The target is a DUF892 family protein from Caldisphaera.

Target sequence: MSNNIDPIDQAFRNIMEKIYWIEDIDEAEKELVKWLNKMDEDLKNLLLERRKKYCGNPMSIMEVIGLQNYLDQNEENRKDVEYRIAMAKELIDMGLLLQCLQVWNDMEPKVKAKVLAPLYKASYAYELALKNGLNEIDETHLNKSIEMAEQALEKADDLGLLSELRSYLESSLGRFVSSTFN

Starting binder sequence: SSEVVKDLLEKLEGVKGLLEKAFEAMKIEDKEERKKELEFYKDKIRKNAKELLEEIGEDLKNGKISPEELKEVIKIIAQLKAILAIMENIVANN

Here is the predicted structure of the unmutated complex.
């Protein structure tokens, strides 16, 4: 599974990369709408199964970062860079959880694209920021990842999706506290 | 309410302050003294972050967080999770 042999993971990575390189957000949204409309019933079912995985097993920042080698010699930026890496990942994870909402399943592709375009840009920028390992963080892409993730949250807020997250936030937070402190 | 979120933000700043002290402790040259200090700040951060996350959970459950405030509360939760992850990594690598 983690060996990148899953065709649906590859399809998501390919579209995120494509969306990232389209600087105009309106054009990125249009391209994403084309991709969402091309999904046939089999791919929709695989996407639904993928969302169950995310909803049941939220990614933790510790799994992503692997920070055992990050404590580099640049003391002035160390806490700030580590904070930004963790913040970017948590914001991206929150955006991914929006896809677990029942209301999300019923949304038109044009509406989904308003959230997904900045979210996919954030995800790919995050990957680029970490491309050369933790000893050589690309801060420009890291900052862009946070910016795009915050824009995804703003779009979700504009659509009323954050209020739909309330009960899910309660349960997700409860699970995090239980697993982390007990 | 705006008073609830303001209180949460103030408590978050307290946890950030503890992380600042942990970063200062990383500069201690003696390995055993450094490890002892980092464990102390890890324990304080974990205690304060746990209490704050529990408070946020209760505020969400009891309807004290308005729809307009959810974006800010999400950011507070993200920052607390990030601080916890950073602190765990600091102790593991020192």

All structures and effects on binding described here are computed predictions, not measurements.

The first step mutates the binder with E20L/S66A/N89Q. E20 forms a salt bridge with target K79, while S66 grazes target R166 and N89 grazes target L67 and Q68. Predicted binding is essentially unchanged, so the starting sequence remains the best design so far. Q89 rests against target Q68 and L20 loses the salt bridge, which suggests that this ion pair is dispensable.

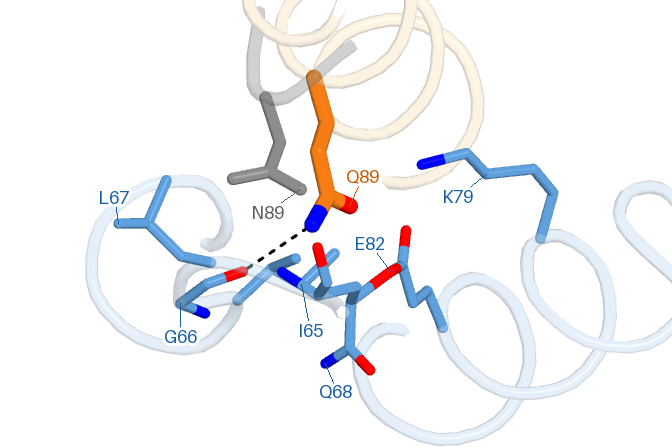
N89Q near target L67 and Q68, with the old side chain in gray, the new one in orange and target residues in blue. In every panel, a dashed line is a polar contact in that particular model; the text counts only contacts that most of the models share.

Next comes L70P/K75Y/I86Y. L70 lies against target L162 and S163, K75 brushes target M87 and E150, and I86 meets target E82. Predicted binding is much weaker, and the mutations are dropped. The complex cannot be modelled reliably, but proline is a natural suspect: lacking a backbone NH, it may disrupt the binder's third helix.

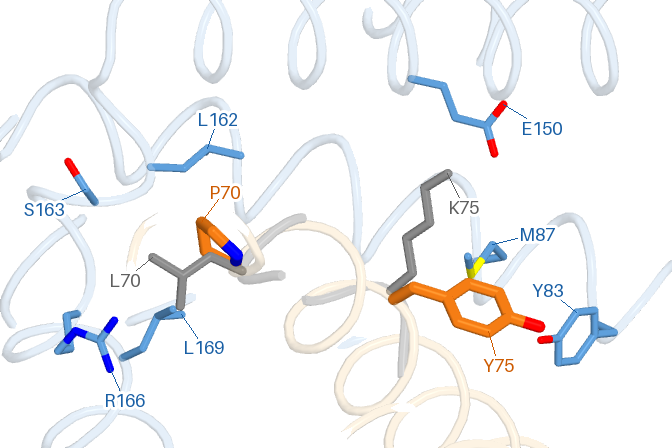
L70P/K75Y overlaid on the earlier pose, near target M87, E150, L162 and S163.

In R46K/I65K/A82D, the original R46 hydrogen-bonds to the backbone of target T180 and touches F181, the backbone of I65 bonds to target R166, and A82 sits against target A86. This set is expected to hurt badly and is discarded. No trustworthy pose emerges. One possible cause is D82, which puts a charge where a methyl group met a nonpolar surface.

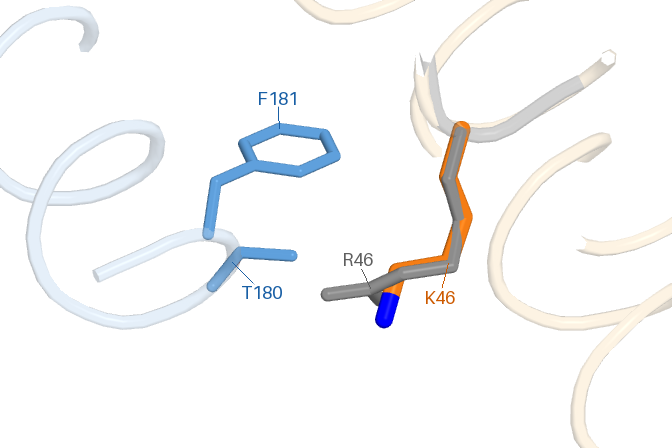
R46K overlaid on the earlier pose, beside target T180 and F181.

K27A/K81N/L84V shortens three side chains. K27 only skims target E75, whereas K81 contacts target E90 and F176, and L84 contacts target F176 and F181. The result is a large predicted loss, so none is kept. The binder's placement becomes uncertain, perhaps because N81 and V84 cannot reach far enough to cover the two phenylalanines.

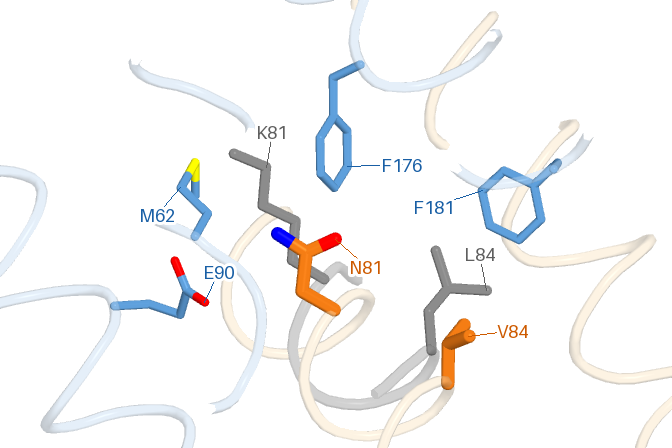
K81N/L84V with target E90, F176 and F181.

The following step, R46Y/G63A/A82V, revisits R46, by target T180 and F181, and A82, by target A86. The loop residue G63 lightly touches target R166. These mutations are predicted to diminish binding sharply and are left behind. Y46 keeps F181 but loses the hydrogen bond, V82 adds target Y83, and binder N93 leaves target Q68. The branched valine may crowd a tight spot, though the contacts do not settle the cause.

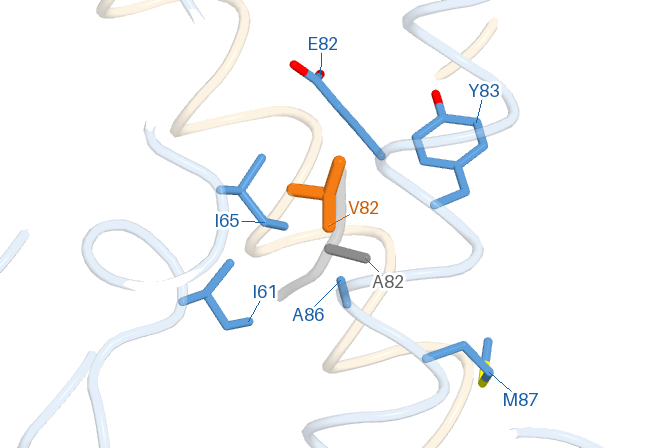
A82V among target E82, Y83, A86 and M87.

E20R/K27R/I77P replaces the salt-bridge partner of target K79, the lysine near target E75, and an isoleucine resting on target L173. Predicted binding is greatly reduced, and the starting design stays. There is no dependable pose to inspect, but a proline in the middle of the third helix probably distorts it.

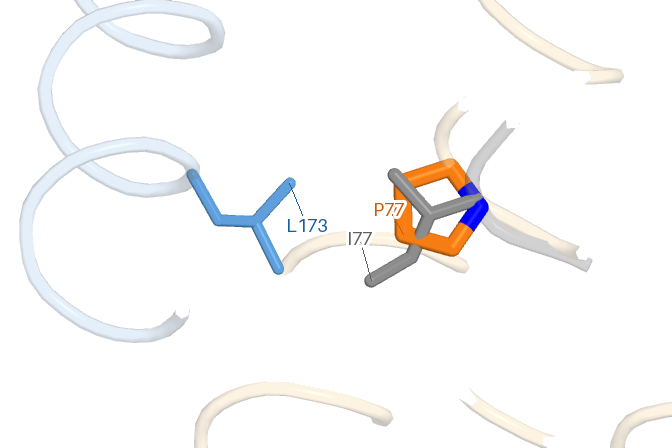
I77P overlaid on the earlier pose, next to target L173.

With P67L/I74K/I83M, the residues replaced are P67, at the fringe of target D157, S163 and R166; I74, against target M94 and L162; and I83, against target Y83. A large loss is predicted, and the set is rejected. The binding mode is unresolved, although burying the charge of K74 among methionine and leucine side chains would plausibly be costly.

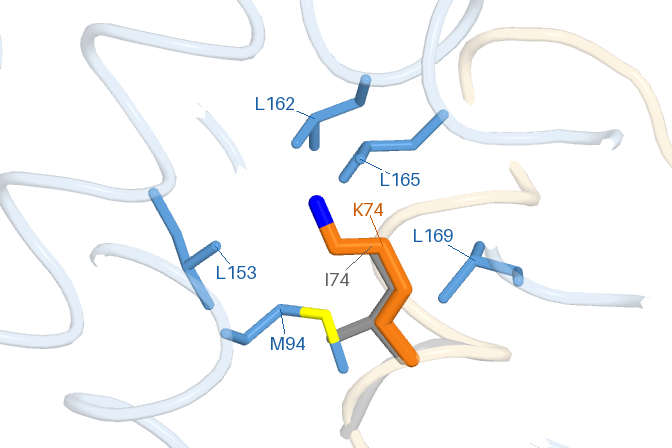
I74K overlaid on the earlier pose, among target M94, L162 and L169.

F23I/L53D/K75R changes F23, which leans on target K79; L53, which covers target L173, F176 and V177; and K75, near target M87 and E150. It is expected to hurt severely and is not retained. No convincing complex forms in the model. D53 is the likeliest cause, since this greasy patch offers a carboxylate nothing to replace the water it must shed.

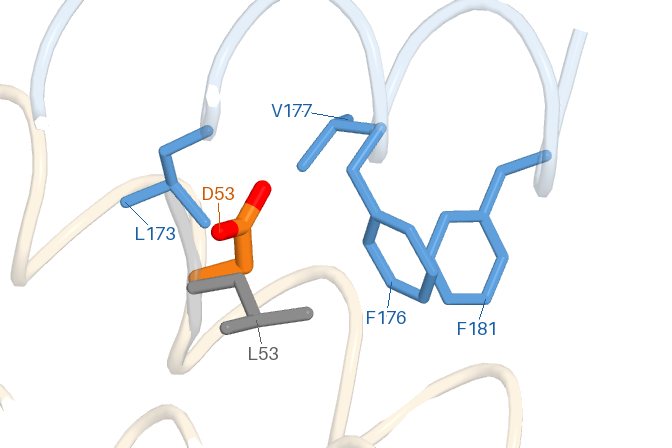
L53D overlaid on the earlier pose, facing target L173, F176, V177 and F181.

L70F/A78T/K81P falls entirely on the third helix, where L70 touches target L162 and S163, A78 touches target M87 and E90, and K81 touches target E90 and F176. Predicted binding is far weaker, so the start still stands. The pose is again unreliable, and P81 may both bend the helix and uncover target F176.

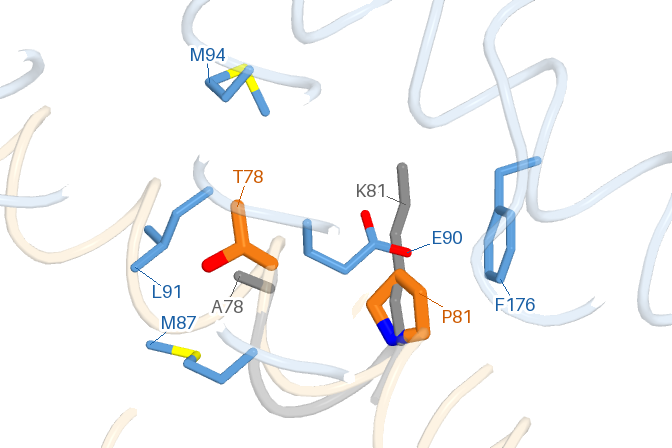
K81P/A78T overlaid on the earlier pose, near target M87, E90 and F176.

The next step is F23I/L53F/P67D. F23 lies on target K79, L53 on target L173, F176 and V177, and P67 near target D157, S163 and R166. Predicted binding is improved, and this becomes the best design so far. I23 keeps its contact, F53 extends across the same patch to target F181, and D67 meets target S163 and forms a salt bridge with R166. Binder K71 also gains target L153. Wider hydrophobic coverage and the new ion pair could both contribute.

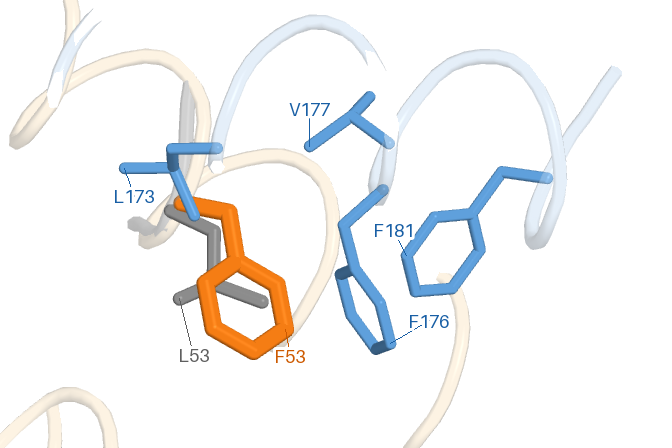
L53F against target L173, F176, V177 and F181.

On this new background comes K16P/A78T/E88F. K16 grazes target Y83, A78 touches target E90, and E88 has no lasting partner. Predicted binding is about the same, and the mutations are not adopted. P16 loses its contact, T78 reaches target M87 and L91 as well as E90, and F88 finds target T180. Position 78 apparently tolerates a small neutral side chain, but extra contacts need not bring a predicted gain.

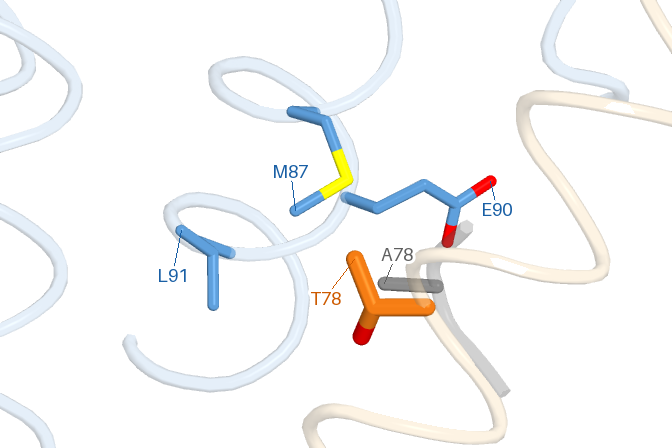
A78T with target M87, E90 and L91.

In E20L/I23V/I77Y, E20 no longer has a steady partner, I23 rests on target K79, and I77 on target L173. The combination is predicted to diminish binding and is set aside. V23 touches target E76 and K79, and Y77 adds target M94. The contacts do not explain the loss, although tyrosine may fit less comfortably than isoleucine.

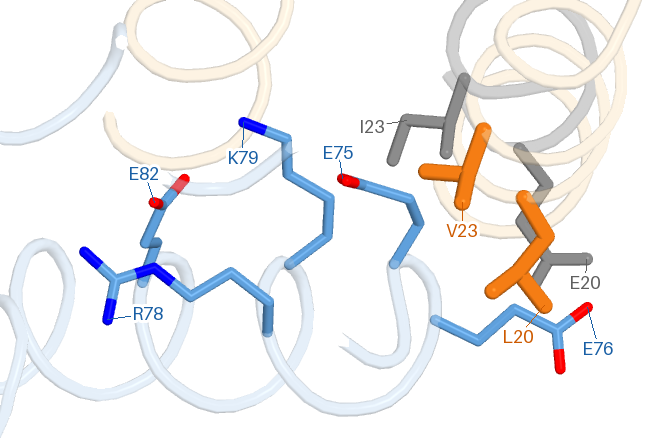
I23V/E20L near target E76 and K79.

G57A/Q79W/K81H alters G57, just within reach of target E170 and L173; Q79, which hydrogen-bonds to target Y83 and touches M87; and K81, on target E90 and F176. Predicted binding is much reduced, and none carries forward. A57 meets target L173, W79 retains only nonpolar contact with target Y83, and H81 touches target P58 and F176 while bonding to E90. Binder I23 and I74 lose target K79 and L162, respectively, so the new bulk may unsettle the wider fit.

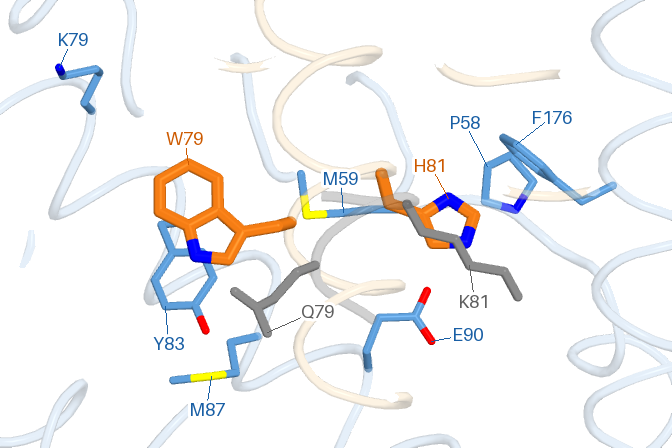
K81H/Q79W among target P58, Y83, M87, E90 and F176.

I23K/L60R/I86L follows. I23 contacts target K79, L60 contacts target L169, and I86 contacts target E82 and Y83. This is a large predicted loss and is discarded. R60 trades L169 for target R166 and E170, bonding to the R166 backbone but approaching its positive charge. K23 sits against target K79, and L86 only skims target E82. Charge repulsion and lost hydrophobic contact are plausible causes.

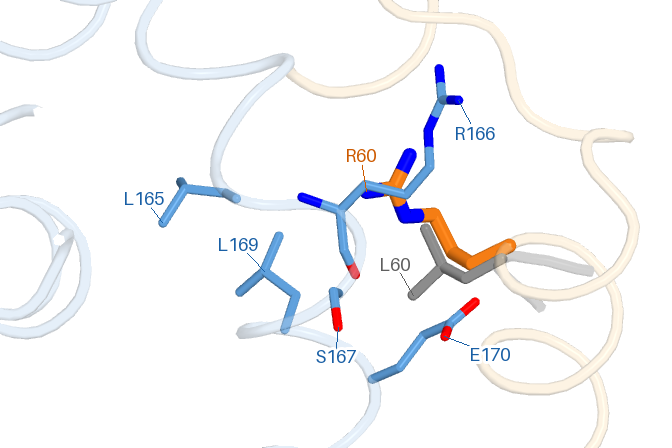
L60R beside target R166, L169 and E170.

In A78R/I86K/I90Y, A78 starts against target E90, I86 against target E82 and Y83, and I90 without a steady contact. The set is expected to hurt greatly and is dropped. R78 forms salt bridges with target E90 and D93, but the binder shifts, K86 and Y90 make no lasting contact, and binder I23, K71 and I74 each lose a partner. Making room for arginine may cost more than its ion pairs return.

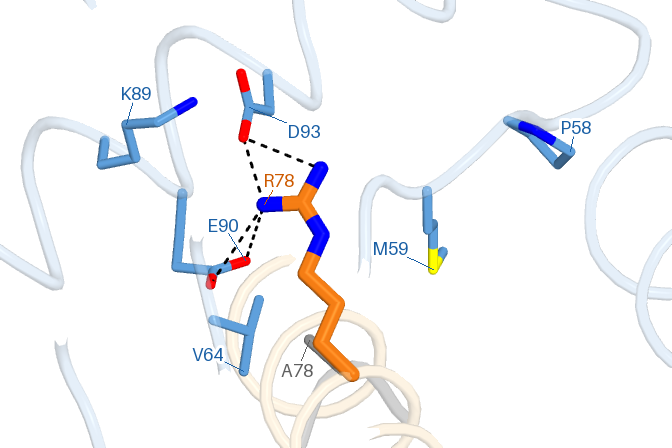
A78R near target M59, E90 and D93, with the old binder overlaid on the new pose.

R46H/F53I/K81Y changes three residues around the target's aromatic patch: R46 on T180 and F181, F53 on L173, F176, V177 and F181, and K81 on E90 and F176. Predicted binding is little changed, so the best design so far stays. H46 loses the hydrogen bond and I53 loses target F181, while Y81 adds target P58 and M94. Gains may offset losses, but neither that hydrogen bond nor a lysine at 81 appears essential.

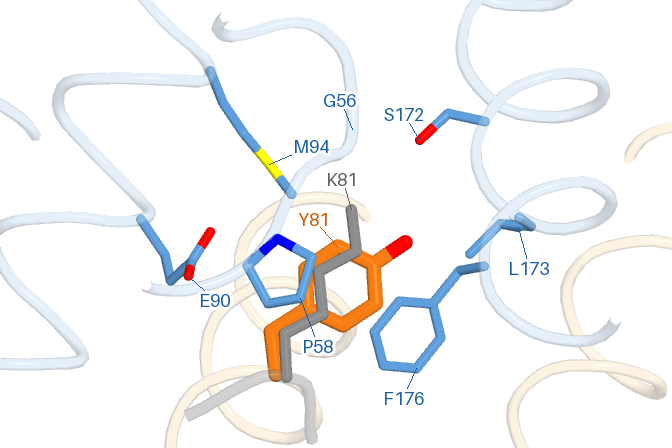
K81Y with target P58, E90, M94 and F176.

In M26L/K61S/A78D, M26 has no stable contact, K61 lies along target E170, and A78 touches target E90. Predicted binding is far weaker, and the set is rejected. S61 hydrogen-bonds to E170, but the binder moves, leaving D78 grazing target I61 and pulling binder L70 and I74 off target L162. Repulsion between D78 and target E90 could drive the shift.

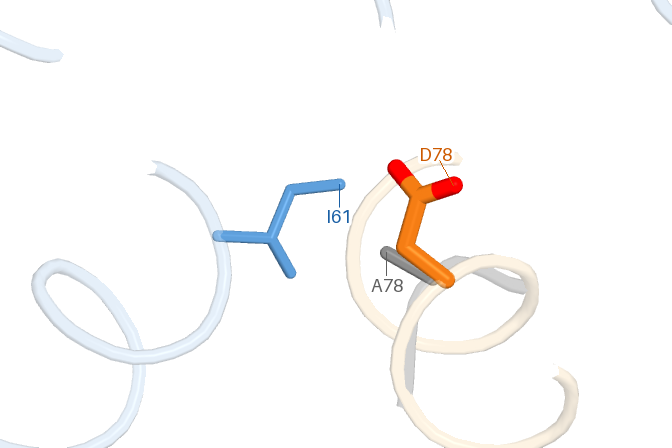
A78D near target I61, with the old binder overlaid on the new pose.

A49I/E58S/A78G replaces A49, which brushes target F181; E58, which has no steady partner; and A78, against target E90. These mutations are predicted to boost binding greatly and are kept. I49 now presses on target F181, S58 stays clear, and G78 only skims target A86 and E90. Binder D67 gains target L162 and K71 gains E150, although D67 nears the like-charged target D157, I74 leaves target L162 and L169, and Q79 loses its hydrogen bond. Isoleucine may fill a gap while glycine lets the helix settle, but their effects cannot be separated.

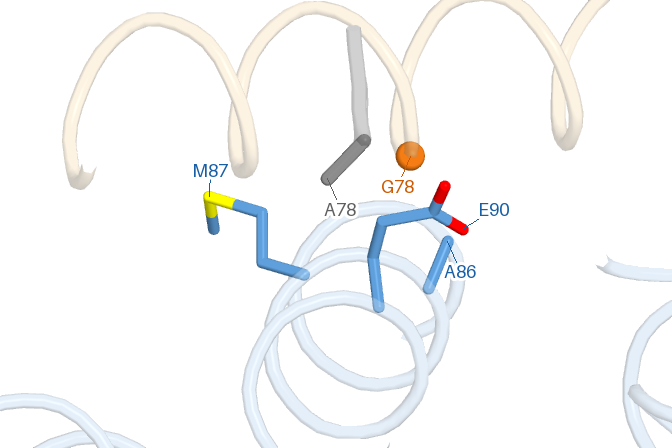
A78G beside target A86, M87 and E90.

This is the best design overall, with much stronger predicted binding than the start and a confidently modelled interface. It carries F23I/A49I/L53F/E58S/P67D/A78G.

Final binder sequence: SSEVVKDLLEKLEGVKGLLEKAIEAMKIEDKEERKKELEFYKDKIRKNIKELFEEIGSDLKNGKISDEELKEVIKIIGQLKAILAIMENIVANN

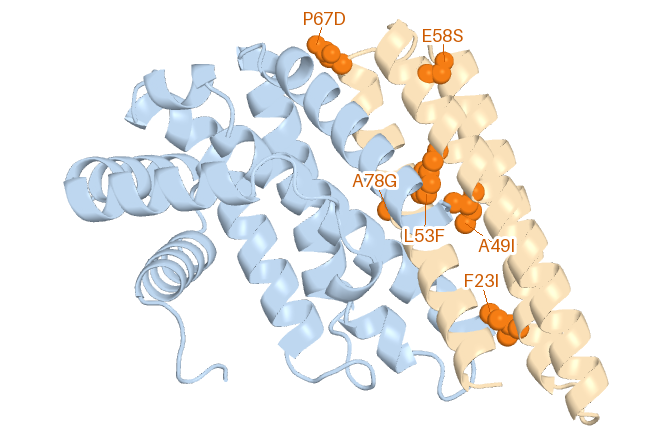
The whole final complex, with the target in pale blue, the binder in pale orange and side chains that differ from the start as orange spheres.

The predictions favor a binder that covers the target's L173, F176, V177 and F181 with substantial hydrophobic side chains, here I49, F53, I56 and L84. Binder L60, L70, I74 and I77 extend this nonpolar face over target L91, M94, L162 and L169, while Q79 and I83 cover target Y83. Position 81 seems to need a long or large side chain, such as lysine or tyrosine, spanning target E90 and F176. Around this core, binder D67 pairs with target R166, K71 with E154, K75 with E150 and K81 with E90.

The predictions also favor a small, uncharged residue at binder position 78, and probably at 82. They argue against proline within the third helix and against charges at 53, 60, 74 or 78. Because the mutations were made in groups, each of these preferences remains an inference.